Nanobody design against a bacterial AraC family transcriptional regulator

This largely helical site on an AraC family transcriptional regulator mixes hydrophobic side chains with lysines and glutamates. A binder has to cover the greasy patches without stranding charges away from water or a partner. Every structure and outcome here is a model's prediction rather than an experimental result.

Target: MSDITSSSLDESFIQKTIKTVEEHIENPQFSVEELSSIIGMSRSNLYNKLMSITGSSPSEFIRIIRLKKSLKLLEKTQMTVAEVAYKVGFNTPKIFTHYFKEEYKMTPTEYRKQKEQSPQS

Starting nanobody: QVQLVESGGGLVQPGGSLRLSCAASGFIFSLFAMGWFRQDPGKEREFVAALSWSTNLTAYADSVKGRFTISRDNAKNTLYLQMNNPKPEDTAVYYCARPRNIRFPLSADGYAYWGQGTQVTVSS

Modelled complex:
């Protein structure tokens, strides 16, 4: 009973939180304060809950969601790296490329080339 | 609590194949990257492969590229390592690992949760 309830609540919370970030993803001013307001939690409670479930701060969580979205844009569109950076809510392409490389150990351009060169079946 | 349980290890002939599995529980599996590491006695754990929560992003150690394939089944909370054409130097204890957070680390210091390990022995 408690296992089902707590697991279901955690999954529901995470899905709602991801959805909220994605709905505001293009806005570089979308912040932990706005996320906490929409979710209906204090910033402290949001921090504690995200840290417990994901091991990440709310600001890191938002950044990772933006980077994850950028992978799809790089794969499925012809947008420039700069256009992708703005589309996923980074203030500058330089900041985007920095975090993308830190996270994925390659540049956005390298990622796109890797996916364009996938082996044929 | 986070638990990772490896299985599928054993003795394999060079040029054969072996598939390792890692059953995960105690966390939302689909949120995390997962990794495979290996270790000889008295040495540090060596990176083998990692897979993001998206199956489109993988990383492999140079020594296993083209021979090993990492994959996951989020519906079954299971991580896999398909080992094709194993060599005697692939003999090691193999560990399944989960990062401390939702990032995608490629070194052991980014991983906080580890399975017990499964022995793989490639006959020479």
């Amino acid at each position: 009973m408690s296992d089902i309830t707590s697991s279901s609540l955690d999954e529901s919370f995470i899905q709602k939180t991801i959805k909220t970030v994605e709905e505001h993803i293009e806005n570089p001013q979308f912040s932990v304060e706005e996320l906490s307001s929409i979710i209906g939690m204090s910033r402290s409670n949001l921090y504690n809950k995200l840290m417990s479930i994901t091991g990440s701060s709310p600001s890191e969580f938002i950044r990772i969601i933006r980077l994850k979205k950028s992978l799809k844009l790089l794969e499925k569109t012809q947008m420039t790296v700069a256009e992708v950076a703005y589309k996923v809510g980074f203030n500058t392409p330089k900041i985007f490329t920095h975090y993308f490389k830190e996270e994925y150990k390659m540049t956005p351009t390298e990622y796109r080339k890797q996916k364009e060169q996938s082996p044929q079946s | 609590q986070v638990q990772l349980v490896e299985s599928g290890g054993g003795l394999v002939q060079p040029g054969g194949s072996l598939r390792l599995s890692c059953a995960a529980s105690g966390f939302i599996f689909s949120l995390f990257a997962m990794g495979w590491f290996r270790q000889d006695p008295g040495k540090e754990r060596e990176f083998v492969a990692a897979l993001s929560w998206s199956t489109n992003l993988t990383a492999y150690a140079d020594s296993v590229k083209g021979r090993f394939t990492i994959s996951r089944d989020n519906a079954k909370n299971t991580l896999y390592l398909q080992m094709n054409n194993p060599k005697p130097e692939d003999t090691a204890v193999y560990y399944c690992a989960r990062p401390r957070n939702i990032r995608f680390p490629l070194s052991a210091d980014g991983y906080a949760y580890w399975g017990q390990g499964t022995q793989v022995t490639v006959s020479s």

Numbering is sequential along each chain, not by an antibody scheme. All replacements are in the binder, and each variant is compared with the parent, the best design so far.

1. How does predicted affinity change with N101E, I102L and R103W? Prediction: It falls sharply. In the parent's CDR3, Asn101 rests on target Gly55, Ile102 nestles against target Thr54, Phe61 and Ile64, and Arg103 forms salt bridges with target Glu60 and Glu103. The variant cannot be placed reliably, so contacts cannot explain the loss.

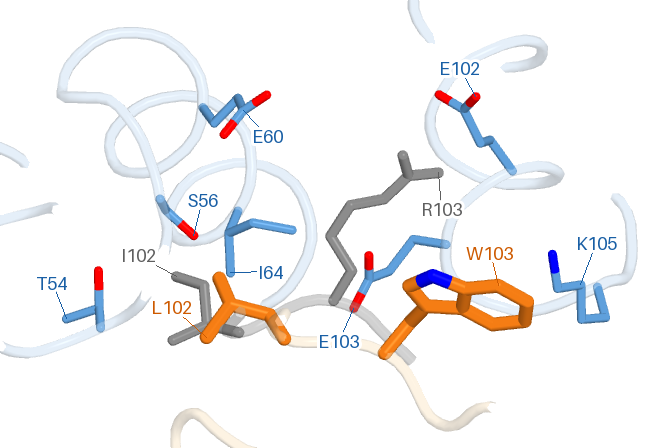
I102L and R103W, with old side chains gray, new ones orange and target residues, including Thr54, Glu60 and Glu103, blue. Each close-up shows one of several predicted models, with close polar atoms joined by dashes; the discussion ignores those that don't recur across predictions.

2. Would L57P, R100Y and F104V make the nanobody bind any differently? Prediction: Yes, far more weakly. Pro57 in CDR2 keeps target Tyr104 and Tyr111 and adds Leu71. Both replaced CDR3 positions retain their contacts, though binder Arg103 stops packing against target Glu103. These changes explain little; proline may strain the backbone.

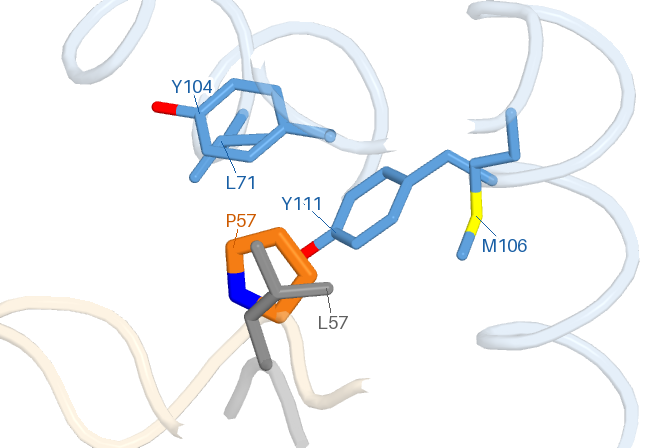
L57P beside target Leu71, Tyr104 and Tyr111.

3. Is the effect of I28L and N56Y on affinity enhancing, neutral or detrimental? Prediction: Detrimental. Leu28 in CDR1 keeps target Asp10 and Glu11 and adds Ile14, but Tyr56 in CDR2 loses asparagine's hydrogen bond to target Glu75. Extra packing may not repay that polar loss.

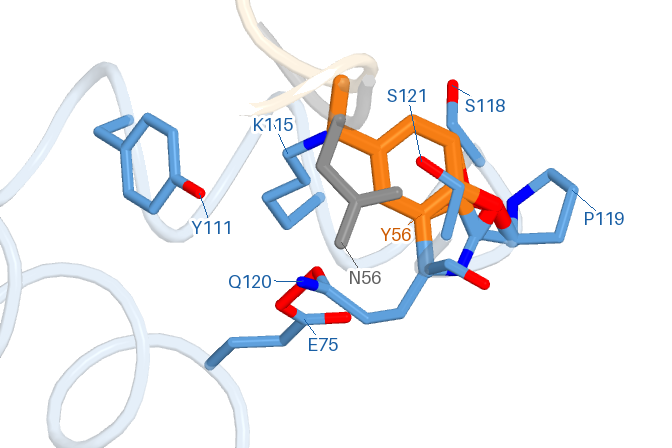
N56Y near target Glu75 and Lys115.

4. Does the R100K, N101K, F104Y variant gain or lose affinity? Prediction: It loses affinity. Binder position 100 remains peripheral, Lys101 gains a salt bridge to target Glu60, and binder Tyr104 trades a backbone hydrogen bond to target Glu103 for packing against target Tyr104. The new charge pair may offer little, since binder Arg103 already engages that glutamate in the parent.

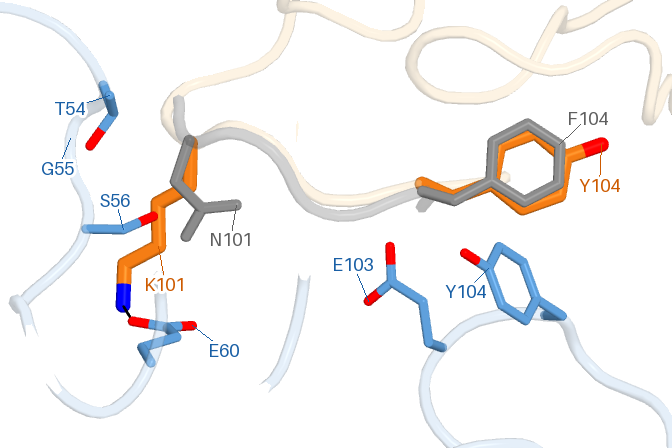
N101K and F104Y with target Glu60, Glu103 and Tyr104.

5. Does the L31F, N101V variant bind more tightly than the parent? Prediction: No; binding is much weaker. The parent's Leu31, in CDR1, meets target Ile14, and its Asn101 meets target Gly55. No dependable arrangement emerges for the variant, so crowding by the larger ring is only a guess.

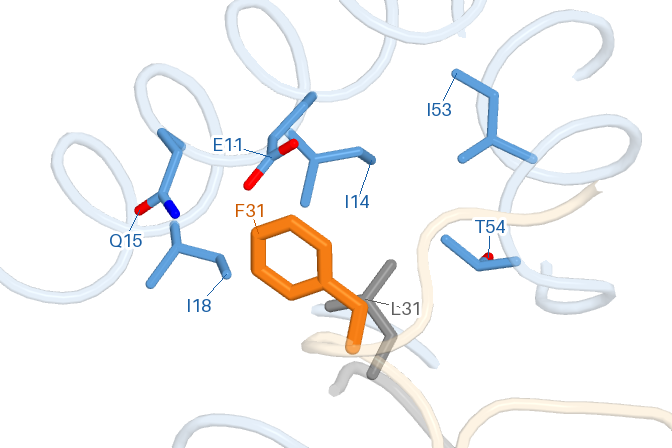
L31F among target Ile14, Ile18 and Thr54.

6. Is the W53M, N56D, T58S variant a weaker or stronger partner? Prediction: Stronger, it appears. In CDR2, Met53 lies against target Lys68 as tryptophan did, and position 58 still lacks a lasting contact. Asp56 exchanges a hydrogen bond to target Glu75 for a salt bridge with target Lys72, which may outweigh repulsion from that glutamate. Binder Ser54 also gains contact with target Lys68, and binder Ile102 a backbone hydrogen bond to target Ser56. This variant becomes the parent.

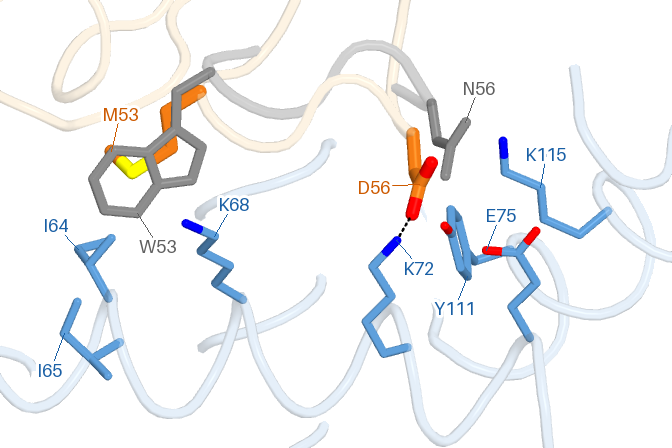
N56D and W53M with target Lys68, Lys72 and Glu75.

7. What happens to predicted affinity with D56R and L57M? Prediction: It drops steeply. Arg56 pairs with target Glu75 instead of Lys72, and Met57 adds target Met106. The binder's recently gained Ser54 and Ile102 contacts vanish, suggesting that the replacements disturb the fit beyond their own positions.

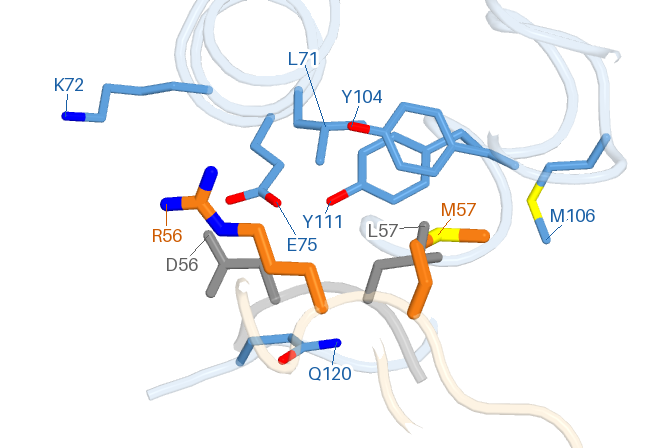
D56R and L57M with target Lys72, Glu75 and Met106.

8. Would D56E, I102L and R103G alter binding? Prediction: Yes, it weakens. Glu56 keeps the salt bridge to target Lys72, but Gly103 gives up arginine's salt bridges and Leu102 loses the backbone-to-backbone hydrogen bond with target Thr54. The binder shifts, gaining CDR1 contacts that may not make up for lost CDR2 packing.

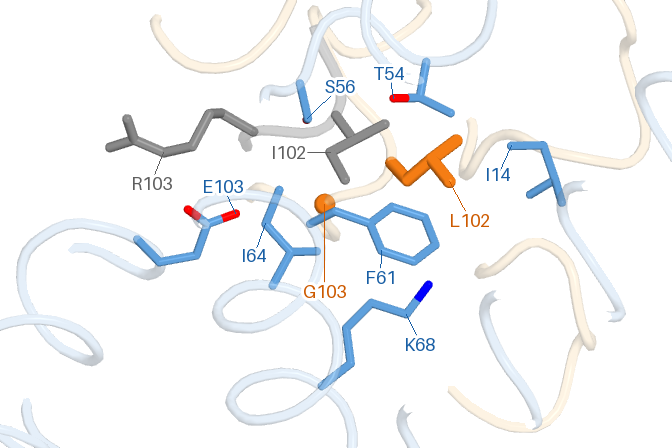
I102L and R103G with target Thr54, Phe61 and Lys68.

9. Are S54T, N101T and L106F together enhancing, neutral or detrimental? Prediction: Detrimental. Thr101 still meets target Gly55, and Phe106 in CDR3 adds target Tyr104. However, binder Thr54 only grazes target Lys68 and binder Ile102 releases target Ser56, which may account for the decline.

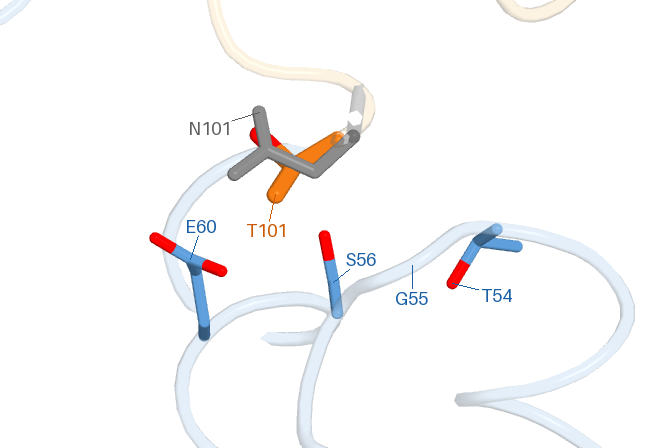
N101T beside target Gly55 and Ser56.

10. Does the D56E, S107T variant gain or lose affinity? Prediction: Neither; affinity is about the same. The longer Glu56 touches target Lys72 without aspartate's salt bridge and keeps the backbone hydrogen bond to target Lys115. Binder position 107 stays out of contact. That salt bridge thus seems dispensable.

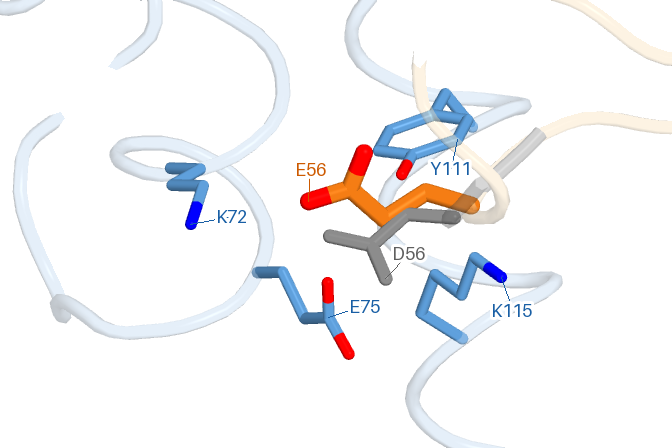
D56E near target Lys72, Glu75 and Lys115.

11. Does the I28N, F32L, F104I variant bind more tightly? Prediction: No; binding is far weaker. In the parent, Ile28 covers target Asp10, Glu11 and Ile14, Phe32 covers target Thr54, and Phe104 has a backbone hydrogen bond to target Glu103. Shrinking CDR1's hydrophobic surface could be costly, but the variant's placement is too uncertain to tell.

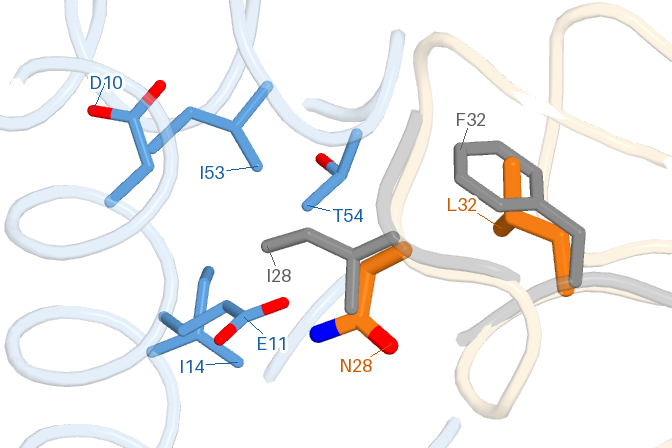
I28N and F32L, laid onto the parent's pose, with target Asp10, Ile14 and Thr54.

12. Is the M53I, D56Q, L57I variant a weaker or stronger partner? Prediction: Apparently neither. Binder Ile53 keeps target Lys68, Gln56 swaps the salt bridge for a hydrogen bond to target Glu75, and Ile57 adds target Leu71. CDR2 seems to accept this similar mix of greasy and polar side chains.

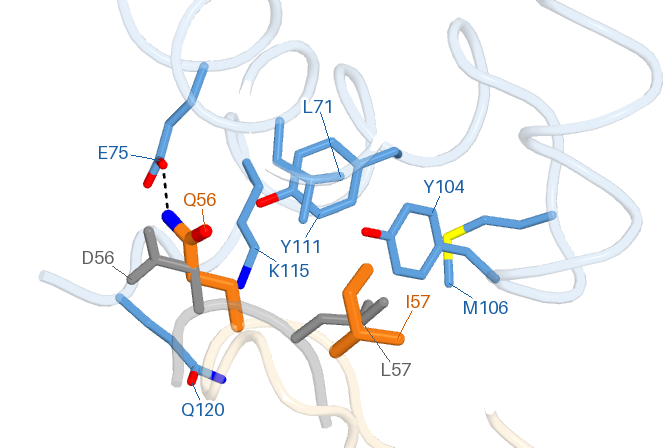
D56Q and L57I with target Leu71, Glu75 and Tyr111.

13. How does predicted affinity respond to L31F and L106F? Prediction: It falls a long way. Phe31 reaches beyond target Ile14 to Ile18, Phe61, Ile65 and Lys68, but the binder moves. Its Phe106 loses leucine's contact with target Lys105, and its Phe32 leaves target Thr54. Accommodating the ring at 31 may pull other contacts apart.

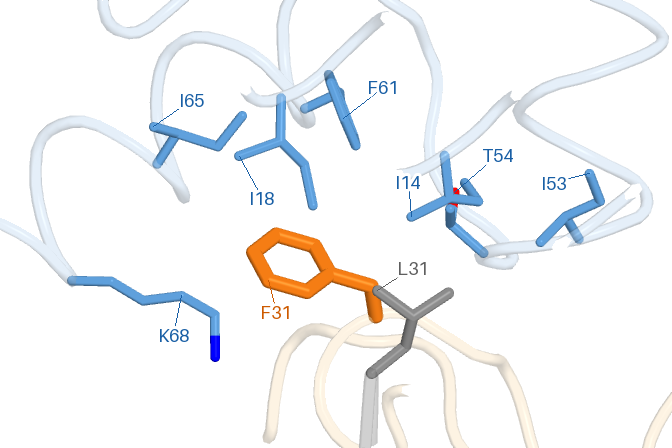
L31F among target Ile14, Ile18, Phe61 and Ile65.

14. Would S52T and I102L change how strongly the nanobody binds? Prediction: No, essentially not. Thr52 in CDR2 now brushes target Tyr104. Leu102 loses the backbone hydrogen bond with target Thr54 yet retains isoleucine's packing on target Thr54, Ser56, Phe61 and Ile64, which appears sufficient.

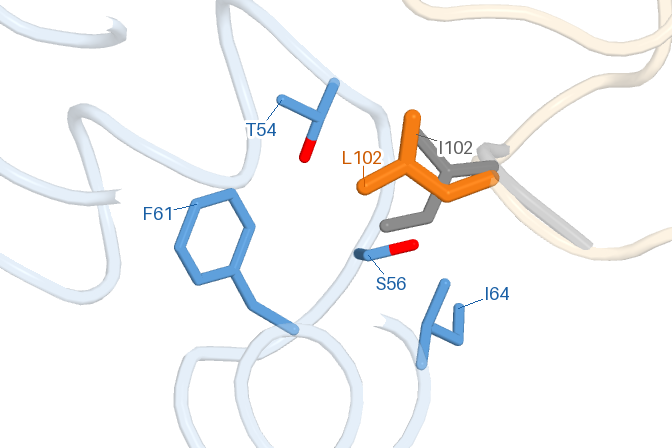
I102L with target Thr54, Ser56, Phe61 and Ile64.

15. Is the effect of S54G and R103G enhancing, neutral or detrimental? Prediction: Enhancing. Gly54 loses contact with target Lys68, and Gly103 forfeits the salt bridges to target Glu60 and Glu103. The binder resettles, with its Ile28 reaching target Ser7, its Ser30 and Leu31 engaging target Glu11, and its Phe104 lying on target Lys68 and Leu71. Glycine may permit this fit, although R103G also occurs in the losing variant 8, so context seems to matter. Both replacements pass into the new parent.

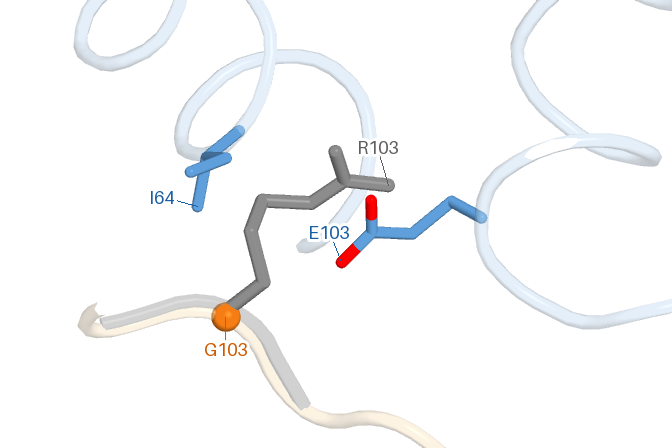
R103G near target Ile64 and Glu103, with the old binder laid onto the new pose.

16. Does the N101F, F104Y variant gain or lose affinity? Prediction: It loses a great deal. Phe101 keeps target Gly55 but not Ile64, while binder Tyr104 leaves target Lys68 and Leu71 for target Glu103 and Tyr104. The binder shifts and sheds its new CDR1 contacts. Added bulk at 101 or the hydroxyl at 104 may spoil the fit.

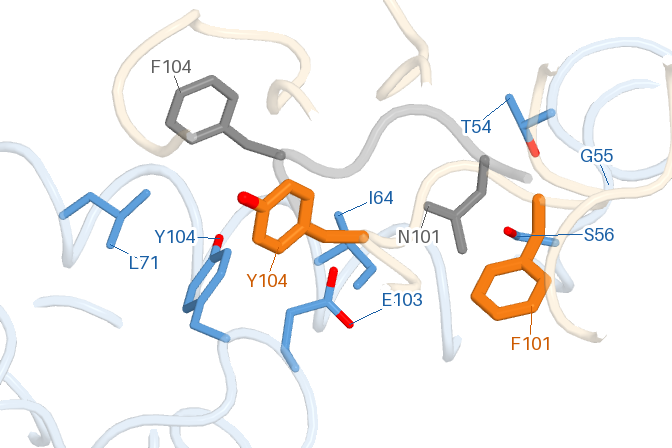
N101F and F104Y with target Gly55, Leu71 and Glu103.

17. Does the S30I, P105Y variant bind more tightly? Prediction: No; binding is weaker. Ile30 touches target Glu11 but cannot supply serine's hydrogen bond. Tyr105 gains one to target Glu103, which proline only skimmed, while binder Leu106 loses target Tyr104. Removing serine's hydroxyl or proline's rigidity may cost more than tyrosine returns.

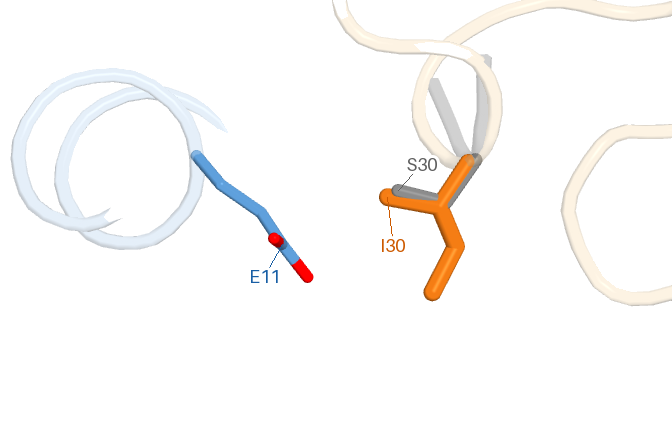
S30I beside target Glu11.

18. Is the L57V, N101R variant a weaker or stronger partner? Prediction: Weaker, it appears. Val57 trades target Lys72 for Tyr104 and Tyr111, and Arg101 trades target Ile64 for a salt bridge with target Glu60. The binder moves, and the loss of its Ser30 and Leu31 contacts with target Glu11 may outweigh that pairing.

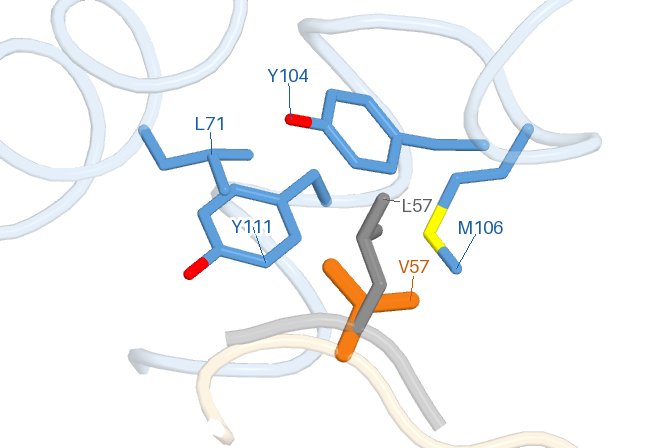
L57V near target Leu71, Tyr104 and Tyr111, with the old binder laid onto the new pose.

The best design is variant 15, which carries W53M, S54G, N56D, T58S and R103G. It has a confidently modelled interface and is predicted to bind more strongly than the start.

Final nanobody: QVQLVESGGGLVQPGGSLRLSCAASGFIFSLFAMGWFRQDPGKEREFVAALSMGTDLSAYADSVKGRFTISRDNAKNTLYLQMNNPKPEDTAVYYCARPRNIGFPLSADGYAYWGQGTQVTVSS

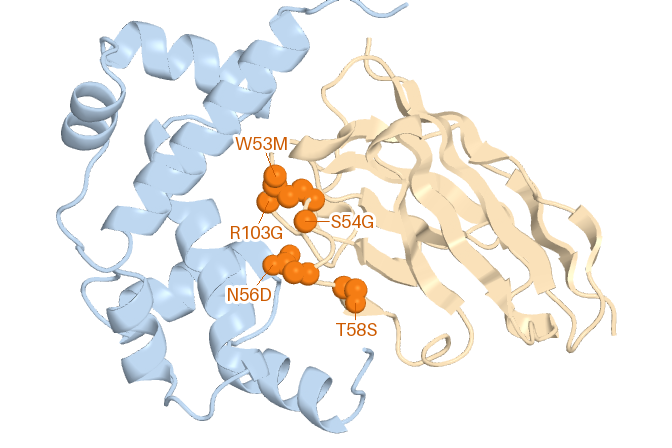
The final complex, with the target pale blue, the binder pale orange and side chains that differ from the start as orange spheres.

The predictions favor hydrophobic contacts from all three loops. In CDR1, Ile28, Leu31 and Phe32 cover the target around Glu11, Ile14 and Thr54. In CDR2, Met53 meets target Ile18 and Leu57 meets target Leu71. In CDR3, Ile102 sits on target Thr54 and Phe61, Phe104 on target Lys68 and Leu71, and Leu106 on target Tyr104 and Tyr111. An earlier parent also tolerates isoleucine at 53 and 57, or leucine at 102.

Around these, the predictions favor polar partners for charges: binder Ser30 for target Glu11, binder Asp109 for target Lys105, and binder Asp56 for target Lys72, with glutamate or glutamine plausible at 56. They also favor glycine at binder positions 54 and 103 together.

They disfavor phenylalanine at binder positions 31 and 106, and replacing binder Asn101 or Phe104, even where a salt bridge or extra packing results. Because every variant combines replacements, these are trends rather than verdicts on single residues.